# Designing a nanobody against an MJ0042 family finger-like domain

The target was an MJ0042 family finger-like domain-containing protein from the Terrabacteria group.

Target sequence: MTVQQSDLKLDGNAIGGLLREIFTMEMTAAEGTCSSCGKVHAVGQVEVYMNAPGVVVRCPACGQVQMRIVKGGGRYWLDLSGIRCLEFSSE

Starting nanobody, numbered sequentially along the chain: QVQLQESGGGLVQAGGSLRLSCAASGRTSSILIMAWFRQTPGKEREFVAAIELILGHTLYADSVKGRLTISRGNAKNTVSLQMNVLKPDDTAVYYCAAITLDDSGIDYYWGQGTQVTVSS

All structures, and all judgments of whether a mutation raised, lowered or preserved binding, were computed rather than measured.

## CDR1, CDR2 and the target helix

Swapped into the starting design, the first baseline, S29D+I54L left predicted binding about the same. CDR1 position 29 made no lasting contact as either residue. In CDR2, Leu54 stayed against target Gly17 but touched Arg20 in place of Glu21, apparently an even trade along the helix. Neither mutation was kept.

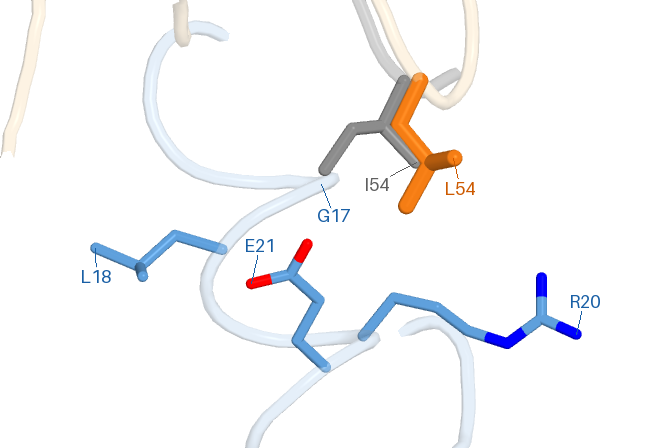
I54L beside target Gly17, Leu18, Arg20 and Glu21, with the old side chain gray, the new one orange and the target blue. The close-ups each come from a single predicted structure, whose polar contacts are dashed; the description keeps to bonds found in a majority of the models.

## CDR3 and its CDR2 neighbors

After I99Y, the binder was predicted to bind far more loosely, and the mutation was dropped. Ile99 in CDR3 had rested against target Met50, whereas the tyrosine variant could not be placed reliably on the target. The larger, rigid ring may not have fitted there.

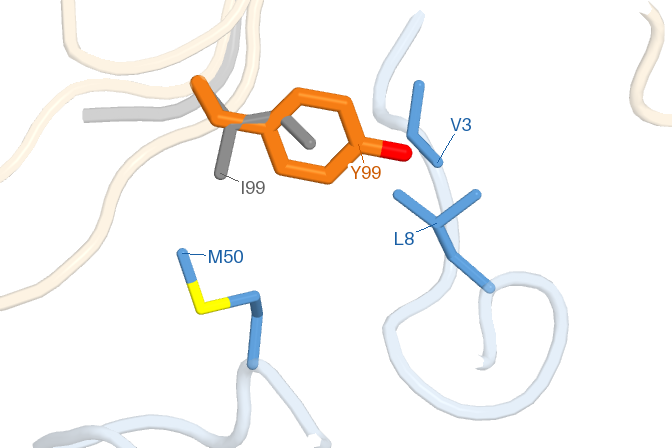
I99Y with target Val3, Leu8 and Met50.

The D107N mutant was expected to bind more avidly and became the baseline. The mutation removed a negative charge from CDR3, but neither residue touched the target consistently, so the contacts did not explain the gain.

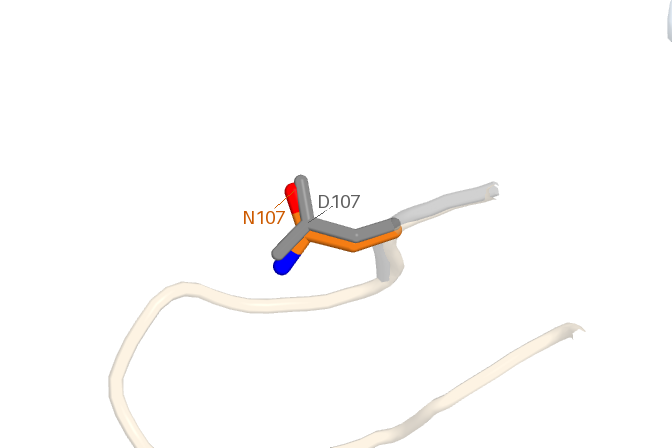
D107N, with no target residue near enough to be drawn.

The predicted effect of Y108F was weaker target engagement, so it was set aside. Tyr108 in CDR3 had hydrogen-bonded to the backbone of target Met50. Phenylalanine, lacking the hydroxyl, lay against target Gln5 and Leu8 instead. Binder Arg45 reached target Met1 while binder Ile33 left Ala14, but the missing hydrogen bond was a plausible cost.

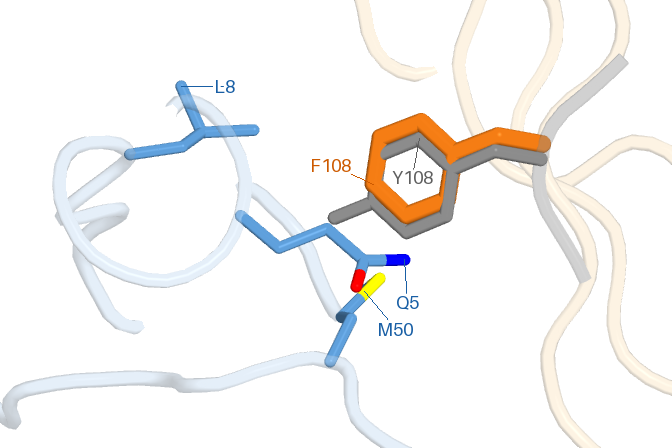
Y108F with target Gln5, Leu8 and Met50.

H57L+Y108F was modelled to bind more strongly, and both mutations entered the baseline. Leu57 in CDR2 met target Asn13 as histidine had, but the backbone of binder Thr58 now hydrogen-bonded to Asn13, and Leu59 touched it too. Phe108 contacted target Gln5, Leu8 and Met50, while binder Ile33 lost Met50. Since Y108F alone had hurt, the gain pointed to Leu57, which perhaps let CDR2 settle closer.

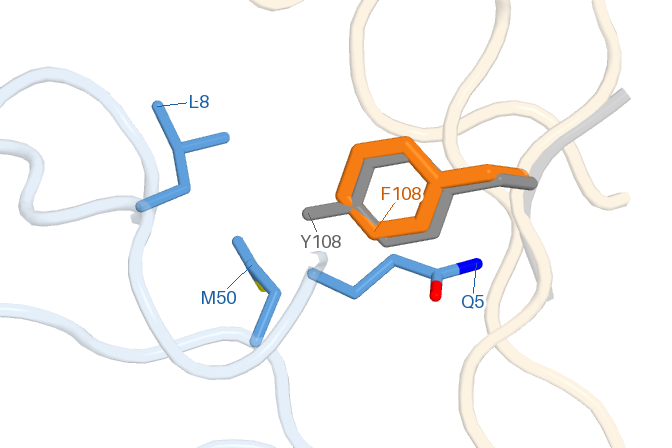
Y108F, here accompanied by H57L, with target Gln5, Leu8 and Met50.

With L57W+F108W, the complex was predicted to be less stable, and the baseline stood. Trp57 added target Ala14, while Trp108 touched Val3 and Leu8 and restored the hydrogen bond to the Met50 backbone. Binder Leu32 and Ile33 also gained Met50. However, the Thr58 hydrogen bond disappeared, binder Phe47 left target Leu10, and Ile54 left Glu21. The bulky rings may have bought local contacts by displacing others.

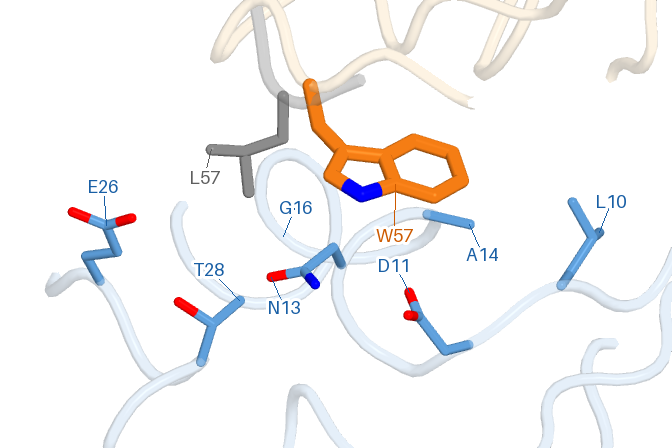
L57W among target residues including Asn13, Ala14 and Glu26.

## The target's strand pocket and the loop leading into its helix

Introducing L53W+L101F boosted predicted binding, and this variant became the baseline. CDR2 position 53 had no stable contact before or after. In CDR3, Leu101 had touched target Leu18 and Lys71; phenylalanine kept both and reached Gly54, Val55, Ile69 and Val70. Binder Leu32 shifted from target Leu18 to Met50. Fuller occupation of this largely nonpolar pocket was the likeliest explanation, although Trp53 was never tested separately.

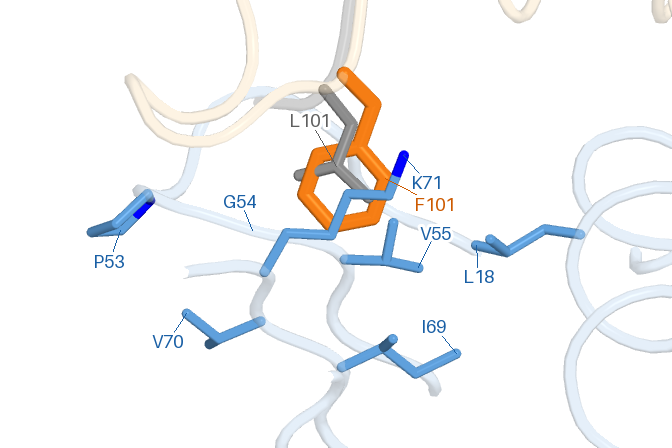
L101F among target residues including Leu18, Val55, Ile69 and Lys71.

After L59K+F101L, binding was predicted to be much looser, and the pair was rejected. Leu101 retreated to target Leu18 and Lys71. In CDR2, Leu59 had nestled against target Leu10, Asp11, Asn13 and Ala14, but lysine only grazed Lys9, Leu10 and Asp11. The Thr58 hydrogen bond and Phe47's contact with Leu10 also went. Both a less filled pocket and a charge on a partly nonpolar patch could have contributed.

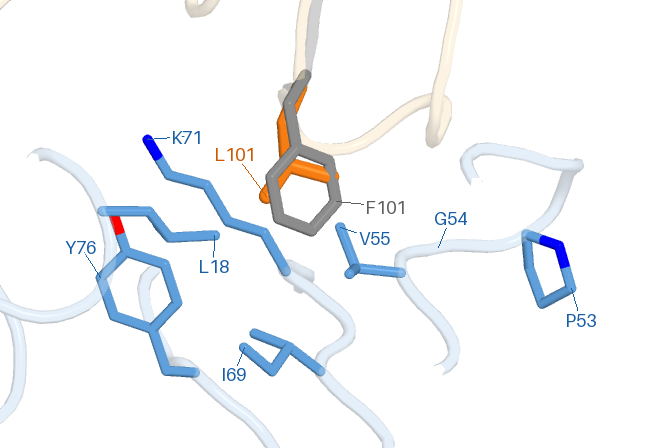
F101L among target residues including Leu18, Val55, Ile69 and Lys71.

The I33L+T58I mutant was expected to bind about as well as the baseline and was not adopted. Leu33 in CDR1 preserved isoleucine's contacts with target Ala14 and Met50. Ile58 kept the hydrogen bond to target Asn13, which made sense for a bond formed by the binder's backbone.

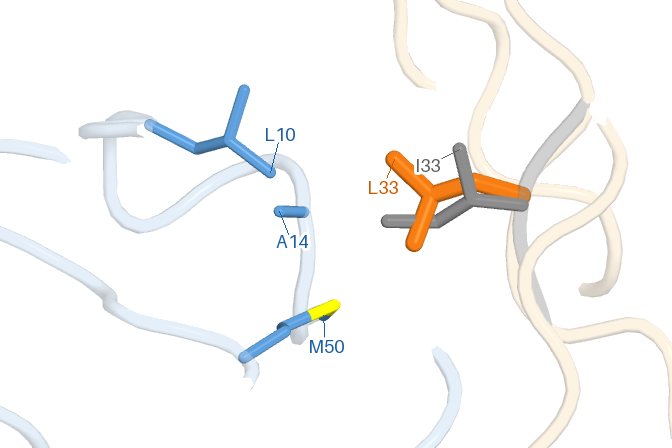
I33L with target Leu10, Ala14 and Met50.

For L55I+L59W, computed target engagement fell sharply, and both were discarded. Ile55 in CDR2 kept target Gly16, Gly17 and Arg20 but lost Glu26, and Trp59 lost Asp11. The Thr58 hydrogen bond vanished, as did the contacts of binder Phe47 with Leu10 and Glu52 with Ala14. These wider losses suggested that the altered shapes had unseated CDR2.

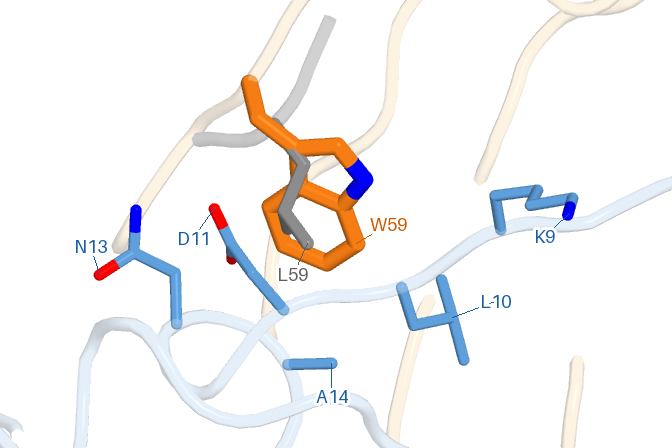
L59W with target Lys9, Leu10, Asp11, Asn13 and Ala14.

I54M+F101V was modelled to bind far less strongly and was not kept. No dependable placement emerged to show what became of Ile54's contacts with target Gly17 and Glu21, or of Phe101's in the pocket. Valine was probably too short to replace the ring, though the flexible methionine may have shared the blame.

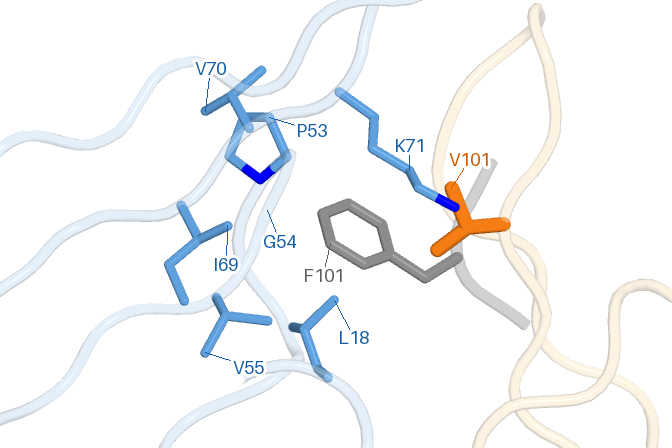
F101V laid onto the baseline pose, near target Leu18, Val55, Ile69 and Lys71.

With I33L+F101Y, the predicted complex was less stable, leaving the baseline unchanged. Leu33 again kept target Ala14 and Met50. Tyr101 hydrogen-bonded to the backbones of target Ile69 and Lys71 but lost nonpolar contact with Gly54 and Ile69. Because I33L had seemed harmless earlier, tyrosine was the likelier cause: its new bonds may not have repaid the cost of burying a hydroxyl.

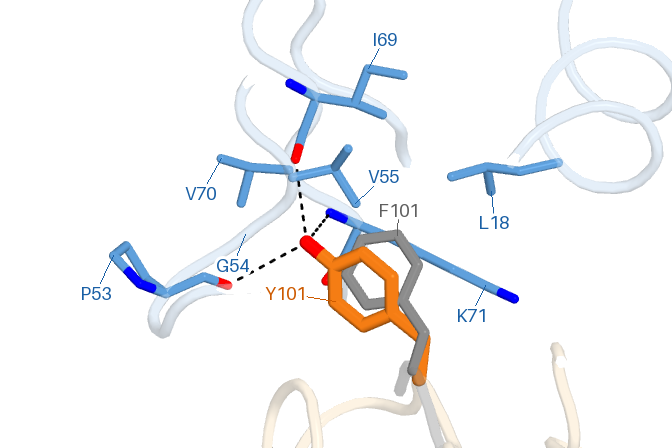
F101Y among target residues including Leu18, Val55, Ile69 and Lys71.

## Across the CDR2 and CDR3 faces

Swapped into the baseline, L57H+I106L severely impaired predicted binding and was dropped. Leu57 had touched target Asn13, and Ile106 in CDR3 had lain against Met50 and Gly54; the variant had no trustworthy binding geometry. Histidine undid an apparently useful mutation, but earlier designs had docked with it, so the altered branching at 106 may also have mattered.

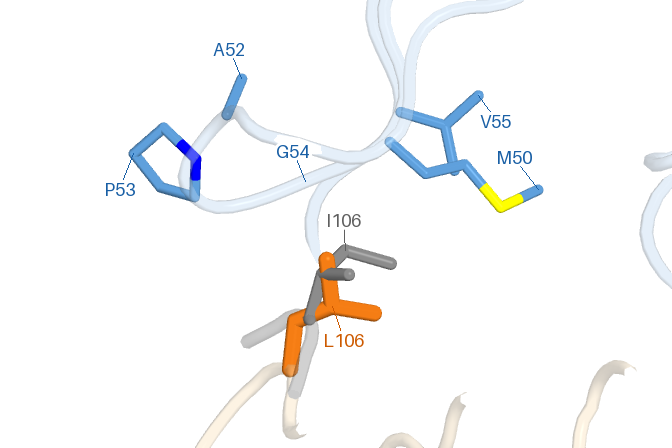
I106L laid onto the baseline pose, near target Met50, Pro53 and Gly54.

After L59M+D102L, the binder was predicted to bind much as before, and the baseline was retained. Met59 lost target Asp11 but kept Leu10, Asn13 and Ala14, suggesting that a slender nonpolar chain could stand in for leucine. CDR3 position 102 only brushed target Lys71 as either residue.

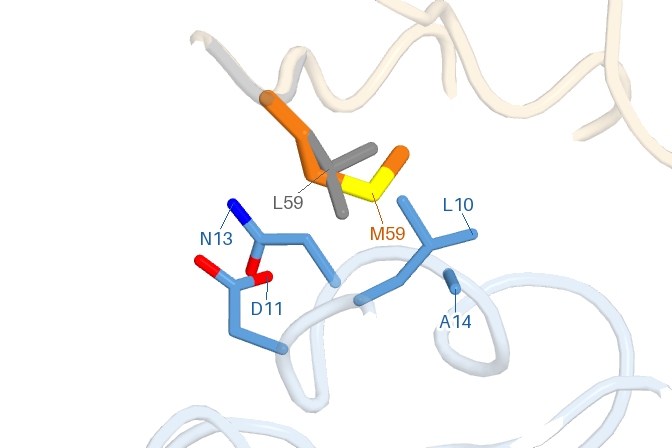
L59M with target Leu10, Asp11, Asn13 and Ala14.

The L55E+F108S mutant was expected to bind far less avidly and was rejected. Its position on the target was too uncertain to read contacts from. Leu55 had covered target Gly16, Gly17, Arg20 and Glu26, so glutamate risked repulsion from Glu26 despite the nearby arginine. Serine also removed the ring that touched target Leu8 in this baseline. Either could have been responsible.

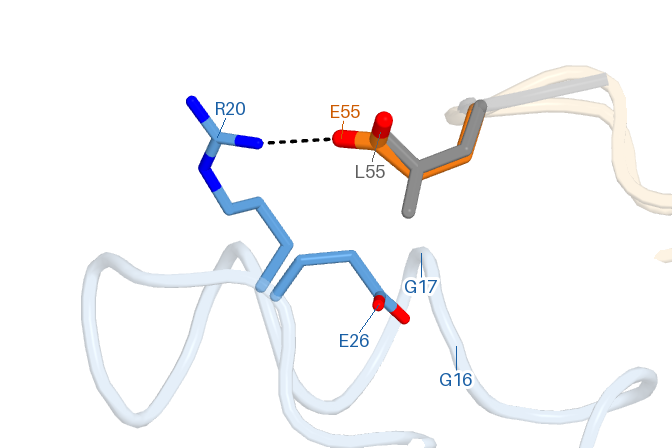
L55E with target Gly16, Gly17, Arg20 and Glu26.

The predicted effect of I54L+F108G was a large loss of target engagement, and neither was kept. Again the binder found no convincing placement. Leu54 had been tolerated beside the target helix in the first variant, so suspicion fell on Gly108, which left no side chain against target Leu8 and may have made CDR3 more flexible.

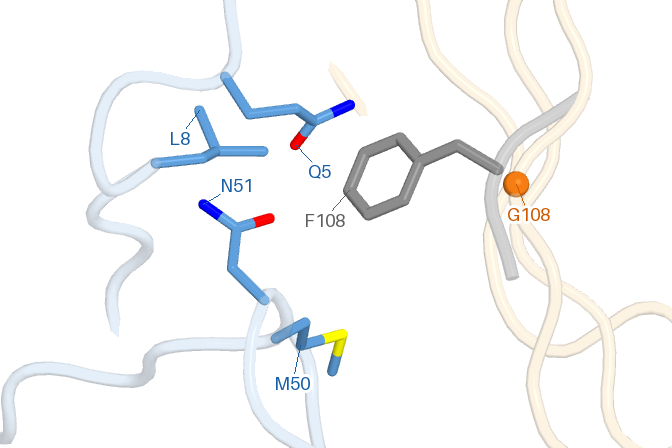
F108G laid onto the baseline pose, near target Gln5, Leu8, Met50 and Asn51.

M34R+F101Y was modelled to bind much less strongly and was discarded. Tyr101 repeated its exchange of nonpolar contacts for backbone hydrogen bonds, and binder Ile54 lost target Glu21. CDR1 position 34 had no persistent target contact either way. It usually faces a nanobody's core, so a buried arginine might explain why this drop exceeded that of I33L+F101Y.

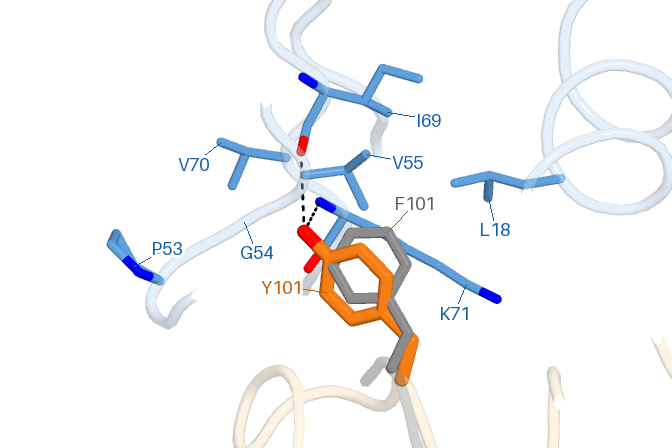
F101Y, here accompanied by M34R, near target Leu18, Val55, Ile69 and Lys71.

## The interface as a whole

The best design carried L53W+H57L+L101F+D107N+Y108F. It was predicted to bind far better than the start, with moderate confidence in the modelled interface.

Final sequence: QVQLQESGGGLVQAGGSLRLSCAASGRTSSILIMAWFRQTPGKEREFVAAIEWILGLTLYADSVKGRLTISRGNAKNTVSLQMNVLKPDDTAVYYCAAITFDDSGINFYWGQGTQVTVSS

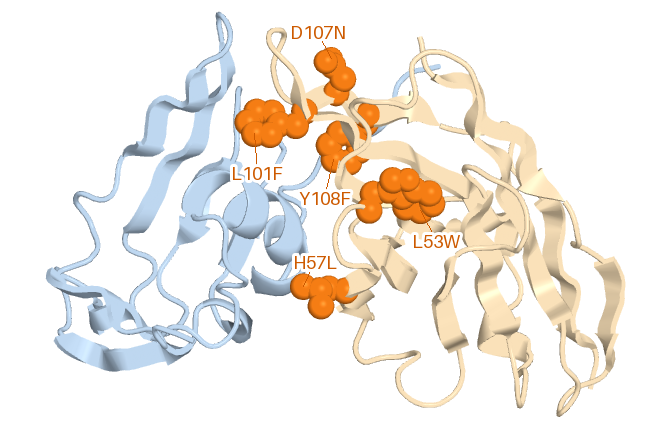
The final complex, with the target pale blue, the binder pale orange and the side chains that differ from the start as orange spheres.

The predictions favored close nonpolar fit supported by hydrogen bonds to backbone atoms. In CDR3, they preferred phenylalanine at 101 for the pocket around target Leu18, Val55 and Ile69, and an aromatic ring at 108 against Leu8. Isoleucines at 99 and 106, near target Met50, were best left alone. Asn107 helped for reasons the contacts did not reveal.

Along the target helix and its preceding loop, the predictions favored medium-sized aliphatic residues: isoleucine or leucine at binder positions 33 and 54, leucine at 55 and 57, and leucine or methionine at 59. Binder Glu52, Thr58 and Asp103 supplied hydrogen bonds to target Gly17, Asn13 and Gly73, respectively, while framework Phe37, Arg45 and Phe47 covered the target's N-terminal stretch.

The predictions disfavored tyrosine at 99. They also disfavored variants with charges at 34, 55 or 59, tryptophan at 57, 59 or 108, tyrosine or smaller residues at 101, or serine or glycine at 108, although these all came from paired mutations, so individual blame remained an inference.